The target was a DUF116 domain-containing protein from an unclassified member of the Elusimicrobiota, and the sequence used may represent a single domain of it. The binder was a nanobody.

Target sequence: MFPCLKKEKYSEKEYNAAVEKMNRAMESRFAAVPFNERLIFVPQCLRNIGKCKATECGSYYICMECGACKVGPLAAKARALGYKGFYILKGGRTVEKLLKELKPKAILGIACYFEGFQGFKEGQKHGVIVQFSPLTKDGCVHTDLDLEETIKVIEKY

Starting nanobody sequence: QVQLVESGGGLVQAGGSLTLSCVASGRSLSLYAMGWFRQAPGKEREFVAAISSNGDSTNYADSVKGRFTISRDDAKNTVYLQMNSLKPEETAVYYCAASLHFTPSDRAEYYHYWGQGTQVTVSS

This is the structural model for those sequences.
Amino acid sequence: MFPCLKKEKYSEKEYNAAVEKMNRAMESRFAAVPFNERLIFVPQCLRNIGKCKATECGSYYICMECGACKVGPLAAKARALGYKGFYILKGGRTVEKLLKELKPKAILGIACYFEGFQGFKEGQKHGVIVQFSPLTKDGCVHTDLDLEETIKVIEKY
Amino acid sequence: QVQLVESGGGLVQAGGSLTLSCVASGRSLSLYAMGWFRQAPGKEREFVAAISSNGDSTNYADSVKGRFTISRDDAKNTVYLQMNSLKPEETAVYYCAASLHFTPSDRAEYYHYWGQGTQVTVSS
Repeated sequence: MFPCLKKEKYSEKEYNAAVEKMNRAMESRFAAVPFNERLIFVPQCLRNIGKCKATECGSYYICMECGACKVGPLAAKARALGYKGFYILKGGRTVEKLLKELKPKAILGIACYFEGFQGFKEGQKHGVIVQFSPLTKDGCVHTDLDLEETIKVIEKY
Repeated sequence: QVQLVESGGGLVQAGGSLTLSCVASGRSLSLYAMGWFRQAPGKEREFVAAISSNGDSTNYADSVKGRFTISRDDAKNTVYLQMNSLKPEETAVYYCAASLHFTPSDRAEYYHYWGQGTQVTVSS
């Protein structure tokens, strides 16, 4: 019987530490997965909504690499390396849908720490290796990231 | 948003060769994984070949492996299907398809844009 963890009352620091610990534990396994078996998920709040040319596909967007925000350079890097795919998520249910449809061996989630924690749980549920790269802005409205640090994670092999 | 036009179909004798072309307009093909499918009269559409957006990965139906080659020339916005040692059962309309995903797939629902097709007829 699995213990009840769904009502956790972690402090923000404890929550972040748990995600960082899981990230370190999975790092070498993630690096061992070929790029063409990895997906990348980014949140839609990174988009420059007024200028974004992403193509909408139901519950997610596909970046058209238009250059209006940091999503473009990340998508271009993933494509050049031969990642399986790169998706701008509208919501969390999209992760489960894409895992079932595309059946990757690994995912890299670019997210806030709370969403990162949920990503590790979803990956465990589907037997998928997870890595997390954090957003740098508080909250999920008009967020940001460190481009160089995120690219280092994308390039890990 | 991207328009795909196939060409190069025609009549060929069994054992012969044929090269199909798929030219894109409206958008650069460099963003898309590309595929070829075919449909014979009275049969379901079936997968033939696919190539990743960066060109490094390909996938072929078992029935054509070793005889068909998919390639892309992003500078010409064109995808090719070189078909060698053609068999009469490969008579079909051949369709070019483009996917917003990065990697090739053998599933037709994976592809978002389709051409109108080109007829290939292989005579015995």

The site combined strands, helices and loops. In the starting complex, the nanobody's CDR1 lay against target Met64 and Glu65, and CDR2 met the helix bearing Arg79 and Ala80. CDR3 reached from target Thr55 and Ile62 across Lys84 and Tyr87 to Leu102. Residues are numbered sequentially along each chain, not by an antibody convention.

All structures were modelled, so every effect on binding described here is a prediction and not a measurement. Each step made substitutions in the baseline, the best nanobody up to that point, and was compared with it.

## Step 1: Phe102Tyr

Phe102Tyr, in CDR3, was predicted to be helpful and became the baseline. The original ring lay against target Ala78, Arg79 and the stretch from Tyr83 to Phe86. Tyrosine preserved all of this packing, and its backbone gained a hydrogen bond to the backbone of target Lys84. The added hydroxyl had no evident partner, so the benefit may have come from a slightly better seating of the loop.

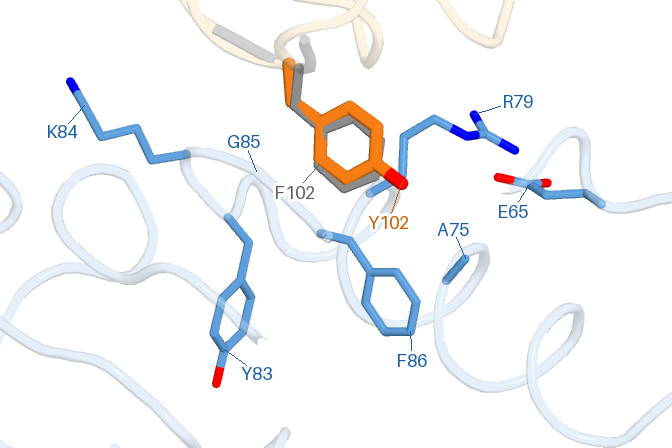
Phe102Tyr is shown near target Arg79 and Tyr83 to Phe86, with the old side chain gray, the new one orange and target residues blue. Here and below, any dashes link polar atoms that lie close in one sampled model; the text counts only contacts that most of the models share.

## Step 2: Leu31Gln + Tyr113Arg

With Leu31Gln + Tyr113Arg, the modelled interface deteriorated, and the pair was discarded. In CDR1, Leu31 had touched target Met64, Glu65 and Arg79, whereas glutamine retained only Glu65. In CDR3, Tyr113 had grazed target Thr55, and arginine found no lasting partner. Binder Leu100 picked up some packing, but Tyr102 lost its backbone hydrogen bond. A polar amide probably suited the Met64 surface less well than leucine, although either substitution could have contributed.

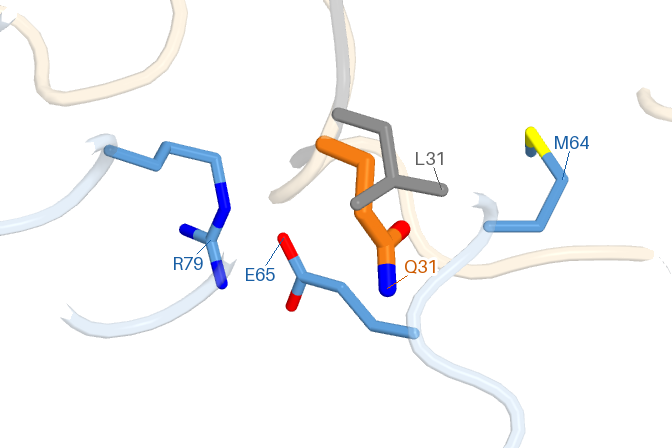
Leu31Gln is shown with target Met64, Glu65 and Arg79.

## Step 3: Leu100Thr + His101Tyr

Leu100Thr + His101Tyr was predicted to be very harmful and was dropped. Leu100 had packed against target Ile62, while its CDR3 neighbor His101 had hydrogen-bonded to target Tyr87 and touched Leu102. The variant yielded no reliable binding arrangement, so new contacts could not be read. Threonine offers less hydrophobic surface and tyrosine needs more room, but their effects could not be separated.

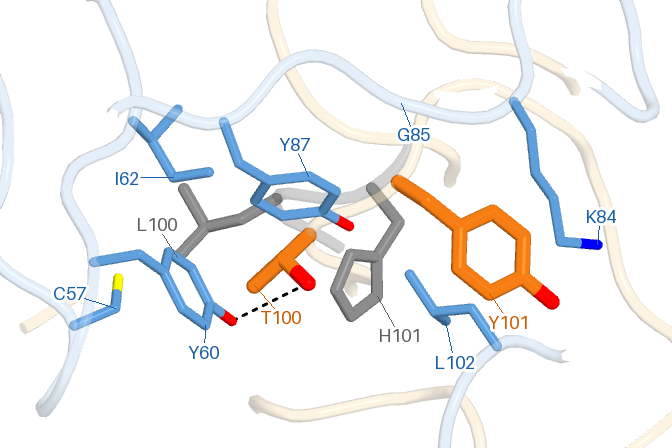
Leu100Thr + His101Tyr is shown with target Ile62, Tyr87 and Leu102.

## Step 4: Asn54Val + Leu100Trp

Asn54Val + Leu100Trp underperformed severely in silico, leaving the baseline as it was. No convincing complex emerged. In CDR2, Asn54 had hydrogen-bonded to the backbone of target Arg79 and Ala80, which a valine side chain cannot do. Tryptophan may also have been too bulky for the space beside target Ile62.

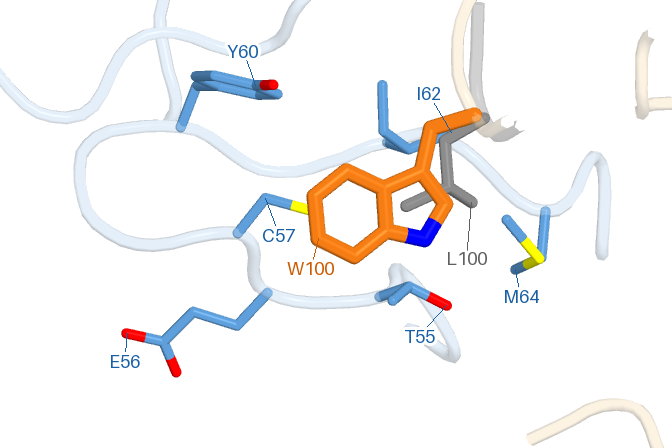
Leu100Trp, laid onto the earlier design's pose, is shown with target Thr55, Cys57, Tyr60 and Ile62.

## Step 5: Tyr32Phe + Leu100Pro

The modelled interaction got stronger with Tyr32Phe + Leu100Pro, and both were carried forward. In CDR1, Tyr32 had only brushed target Met64, but phenylalanine packed against it. Pro100 kept the contact with target Ile62 and added Cys57, while binder Arg27 gained a hydrogen bond to the backbone of target Lys53. Removing a hydroxyl plausibly suited the nonpolar methionine, and proline may have steadied CDR3. The gain belonged to the pair.

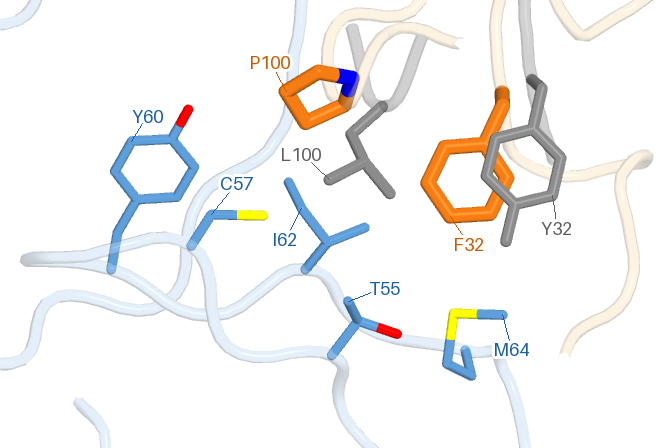
Tyr32Phe + Leu100Pro is shown with target Cys57, Ile62 and Met64.

## Step 6: Ser53Glu + Tyr102Met

Ser53Glu + Tyr102Met was expected to hurt greatly and was rejected. Ser53, in CDR2, had rested against target Arg79, and Tyr102 had covered the neighboring helix and strand. After substitution, the nanobody had no well-defined placement. Flexible methionine may have been a poor replacement for a flat ring, but the larger, charged residue at position 53 was also a possible cause.

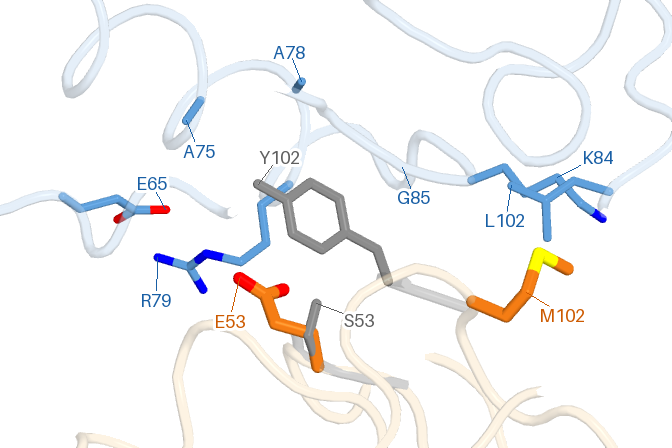
Ser53Glu + Tyr102Met, laid onto the earlier design's pose, is shown with target Ala78, Arg79, Lys84 and Gly85.

## Step 7: Ser53Glu

On its own, Ser53Glu was predicted to be harmful and was not kept. Glutamate might have paired with the positive charge of target Arg79, yet it merely packed there as serine had. The nanobody shifted, gaining CDR3 contacts with target Thr55, Tyr60 and Ile62 but losing the hydrogen bonds from binder Arg27 and the one from Asn54 to target Arg79. The longer side chain apparently fitted poorly. The milder penalty suggested that Tyr102Met had added to the damage in step 6.

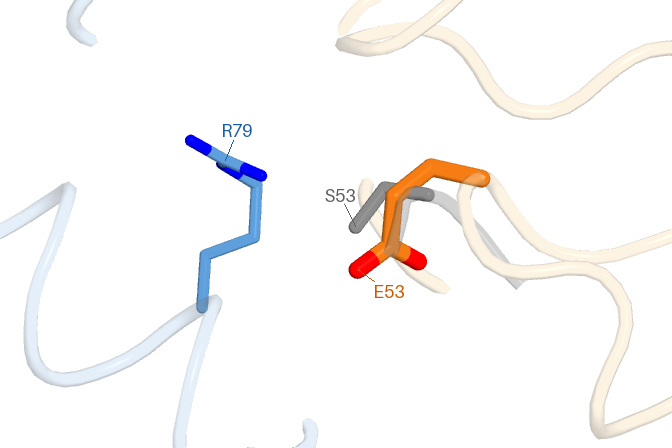
Ser53Glu is shown beside target Arg79.

## Step 8: Ser105Phe

Ser105Phe made no appreciable difference in silico, so serine stayed. This CDR3 position had lacked a stable contact, and phenylalanine reached target Leu102. Binder Pro100 and His101 also gained packing, but Arg27 lost its hydrogen bonds and Asn54 lost its bond to target Ala80. The gains and losses may have cancelled.

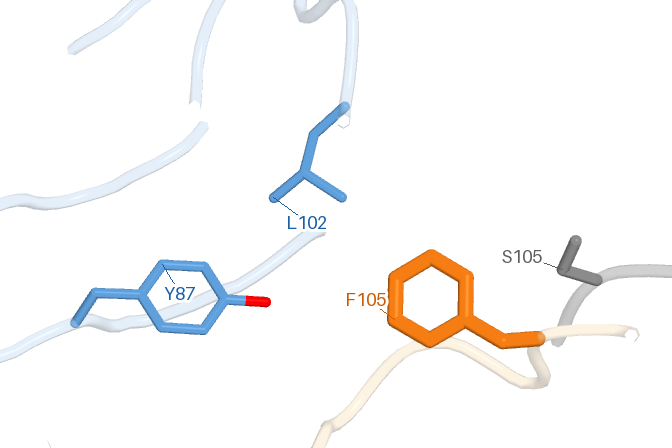
Ser105Phe is shown with target Tyr87 and Leu102.

## Step 9: Arg27Gln

Arg27Gln was predicted to be harmless, but offered no advantage and was not adopted. In CDR1, arginine had hydrogen-bonded to target Thr55 and the backbone of Lys53, besides packing on Met64. Glutamine retained only the packing. Those hydrogen bonds therefore seemed to contribute little, as often happens when water can take a partner's place.

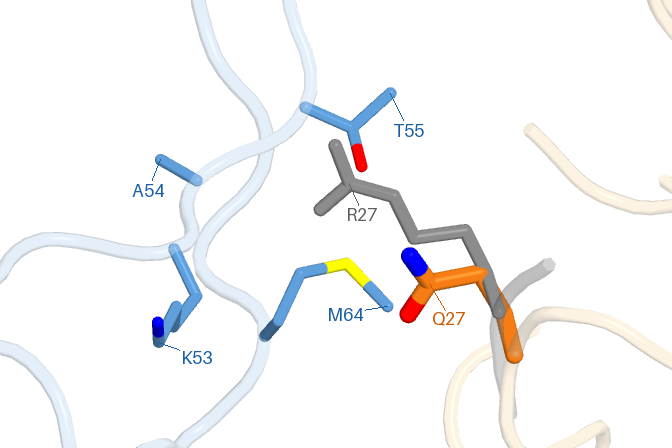
Arg27Gln is shown with target Lys53, Thr55 and Met64.

## Step 10: His101Leu

His101Leu weakened the modelled interaction, and histidine was retained. Leucine still packed against target Tyr87 and Leu102 and also reached Lys84, but it could not hydrogen-bond to Tyr87. Elsewhere, binder Tyr110 gained a bond to the backbone of target Glu101, and Arg27 lost its bond to Thr55. The likeliest reading was that extra hydrophobic contact did not replace histidine's polar interaction.

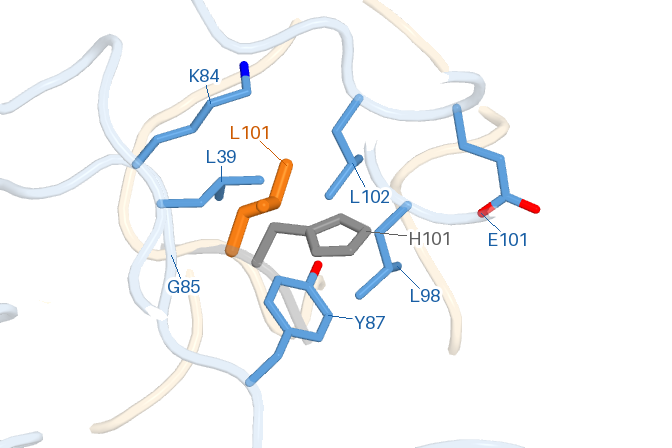
His101Leu is shown with target Lys84, Tyr87 and Leu102.

## Step 11: Arg27Ile + Pro100Leu

Arg27Ile + Pro100Leu underperformed the baseline in silico and was set aside. Unlike glutamine in step 9, isoleucine at position 27 lost the packing on target Met64 as well as the hydrogen bonds. Restoring Leu100 kept target Ile62 but gave up Cys57, and binder Asn54 lost its bond to target Arg79. This was consistent with a useful role for proline, without isolating it.

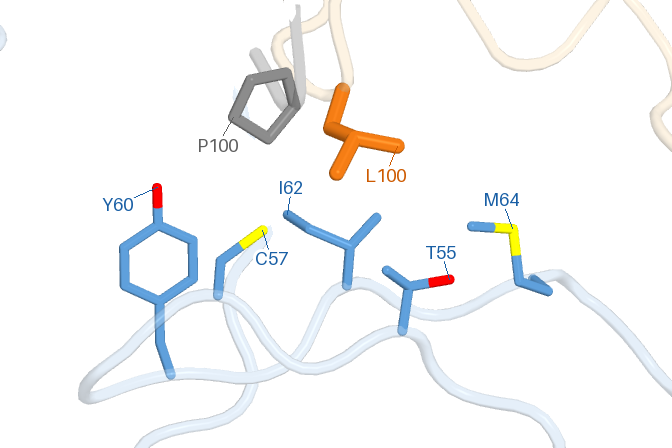
Pro100Leu is shown with target Cys57 and Ile62.

## Step 12: Ser53Glu + Thr103Asp

The modelled interface deteriorated sharply with Ser53Glu + Thr103Asp, and neither was kept. Ser53 had touched target Arg79, and Thr103, in CDR3, had touched Asn36 and Lys84. Although both acids were introduced near basic residues, no credible binding mode resulted. Since Ser53Glu alone had cost less, aspartate probably added a penalty, perhaps by replacing threonine's packing with a poorly satisfied charge.

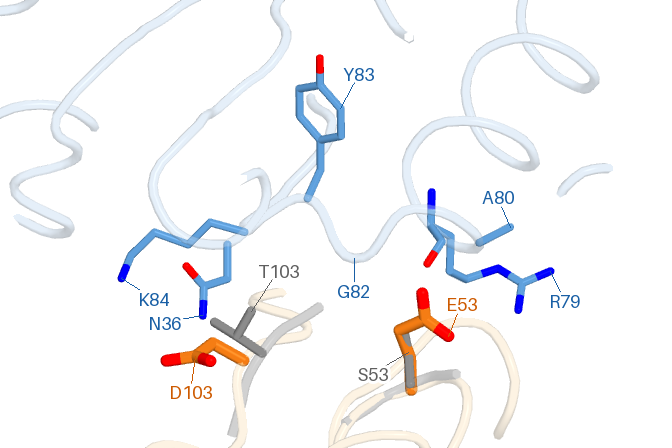
Ser53Glu + Thr103Asp, laid onto the earlier design's pose, is shown with target Asn36, Arg79 and Lys84.

## Step 13: Leu31Phe + Asn54Gln

Leu31Phe + Asn54Gln left predicted binding about level, and the baseline stood. Phenylalanine kept leucine's contacts with target Met64, Glu65 and Arg79. Glutamine exchanged asparagine's bonds to the target backbone for packing and a hydrogen bond with Arg79. Small gains around target Cys57 and Tyr60 accompanied losses that included Asn36 and Ala78. Preserving a hydrophobic residue and an amide may explain why the pair was tolerated.

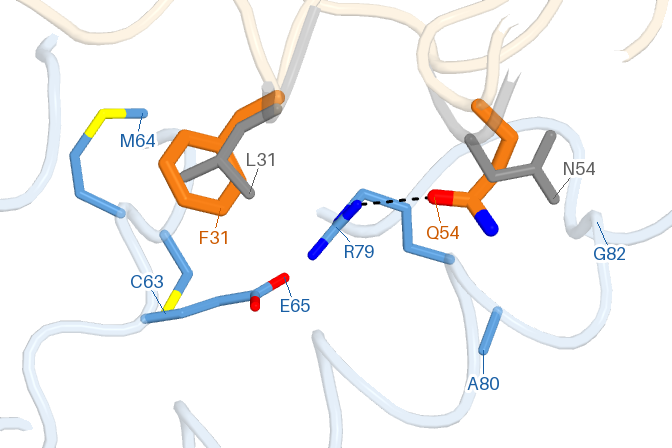
Leu31Phe + Asn54Gln is shown with target Met64, Glu65, Arg79 and Ala80.

## Step 14: Ser28Thr + Leu31Ile

Ser28Thr + Leu31Ile was expected to help and became the new baseline. Threonine, like serine, only skimmed target Met64, and isoleucine touched Met64, Glu65 and Arg79 just as leucine had. The contacts thus did not explain the gain. Both new side chains branch close to the backbone, which might have subtly shaped CDR1.

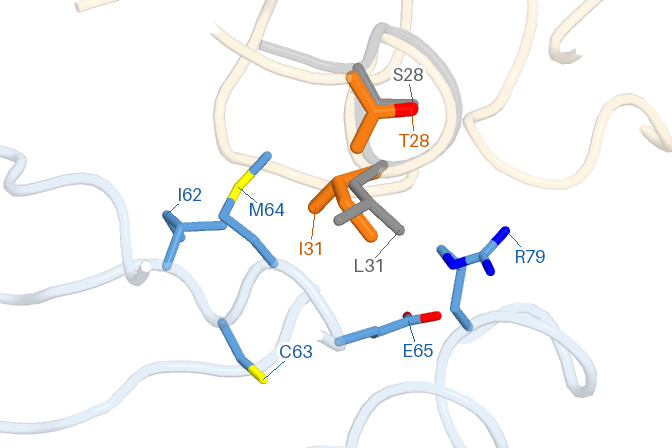
Ser28Thr + Leu31Ile is shown with target Met64, Glu65 and Arg79.

## Step 15: Thr28Ala

Thr28Ala was predicted to be neutral, and threonine remained. Alanine made the same marginal contact with target Met64. Neither the hydroxyl nor the branch appeared necessary at position 28, which pointed to Ile31 as the likelier source of the preceding gain.

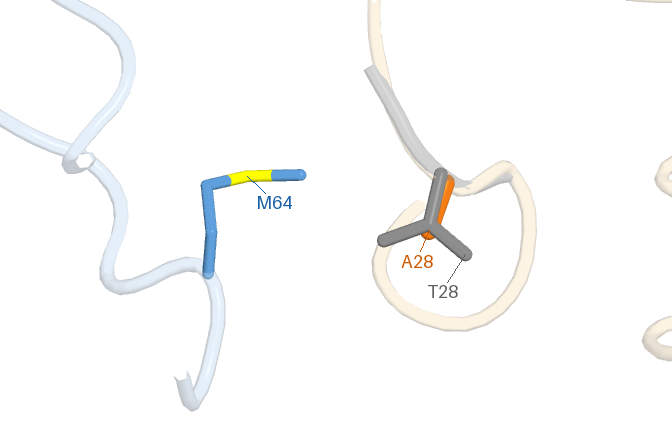
Thr28Ala is shown near target Met64.

## Step 16: Tyr110Phe

The modelled interaction was essentially unchanged by Tyr110Phe, which was not carried forward. Both rings packed against target Leu102. This CDR3 contact seemed to rely on nonpolar surface, with little need for the hydroxyl.

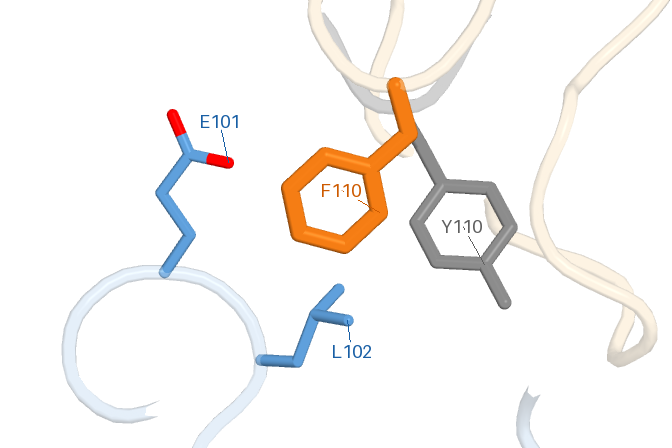
Tyr110Phe is shown with target Glu101 and Leu102.

## Step 17: Thr28Tyr + Ile31Phe

Thr28Tyr + Ile31Phe was expected to hurt and was discarded. Tyrosine lost the faint contact with target Met64, while phenylalanine kept all of isoleucine's partners, so contacts offered little explanation. Phenylalanine had been tolerated in place of leucine in step 13. Here it may have surrendered an advantage of isoleucine, or tyrosine may have disturbed the loop.

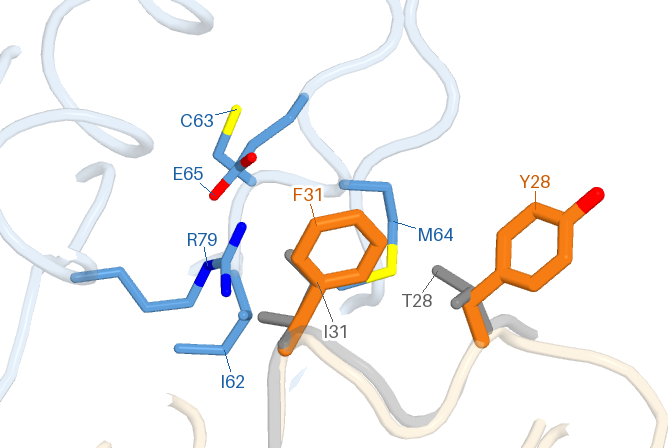
Thr28Tyr + Ile31Phe is shown with target Met64, Glu65 and Arg79.

## The final design and the target's preferences

The best design was the baseline from step 14, carrying Ser28Thr + Leu31Ile + Tyr32Phe + Leu100Pro + Phe102Tyr. It far outperformed the starting nanobody in silico, and its interface was modelled with confidence.

Final nanobody sequence: QVQLVESGGGLVQAGGSLTLSCVASGRTLSIFAMGWFRQAPGKEREFVAAISSNGDSTNYADSVKGRFTISRDDAKNTVYLQMNSLKPEETAVYYCAASPHYTPSDRAEYYHYWGQGTQVTVSS

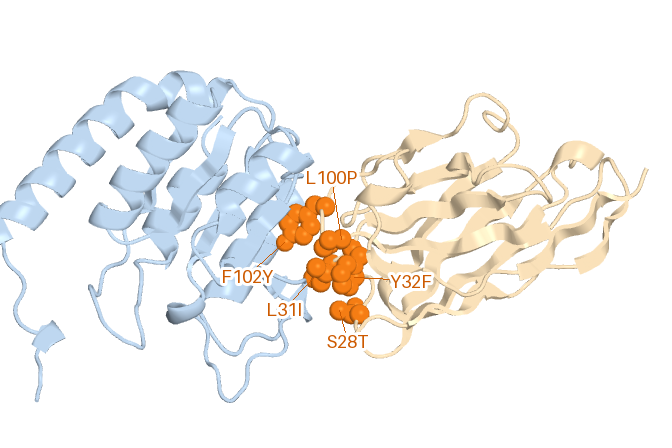
The final complex is shown with the target pale blue, the binder pale orange and side chains that differ from the start as orange spheres.

The predictions favored an interface centered on CDR3. Binder position 102 suited an aromatic ring, preferably tyrosine, against target Ala78, Arg79 and Tyr83 to Phe86. Beside it, they favored histidine at 101 to hydrogen-bond with target Tyr87, compact proline at 100 against Ile62, and uncharged threonine at 103 near Lys84.

In CDR1, the preferred design placed hydrophobic Ile31 and Phe32 against target Met64. In CDR2, the predictions favored a small residue at 53 and an amide at 54 beside target Arg79. There was more latitude at binder positions 27, 28, 105 and 110, where certain substitutions had little computed effect.

The clearest substitutions to avoid were glutamate at binder position 53 and leucine at 101. Gln31, Val54, Thr100, Trp100, Tyr101, Met102 and Asp103 were also suspect, though each was tested only in a pair. Overall, the predictions favored modest refinements of shape that preserved the central polar contacts, and gave no reward for placing acids beside the target's positive charges.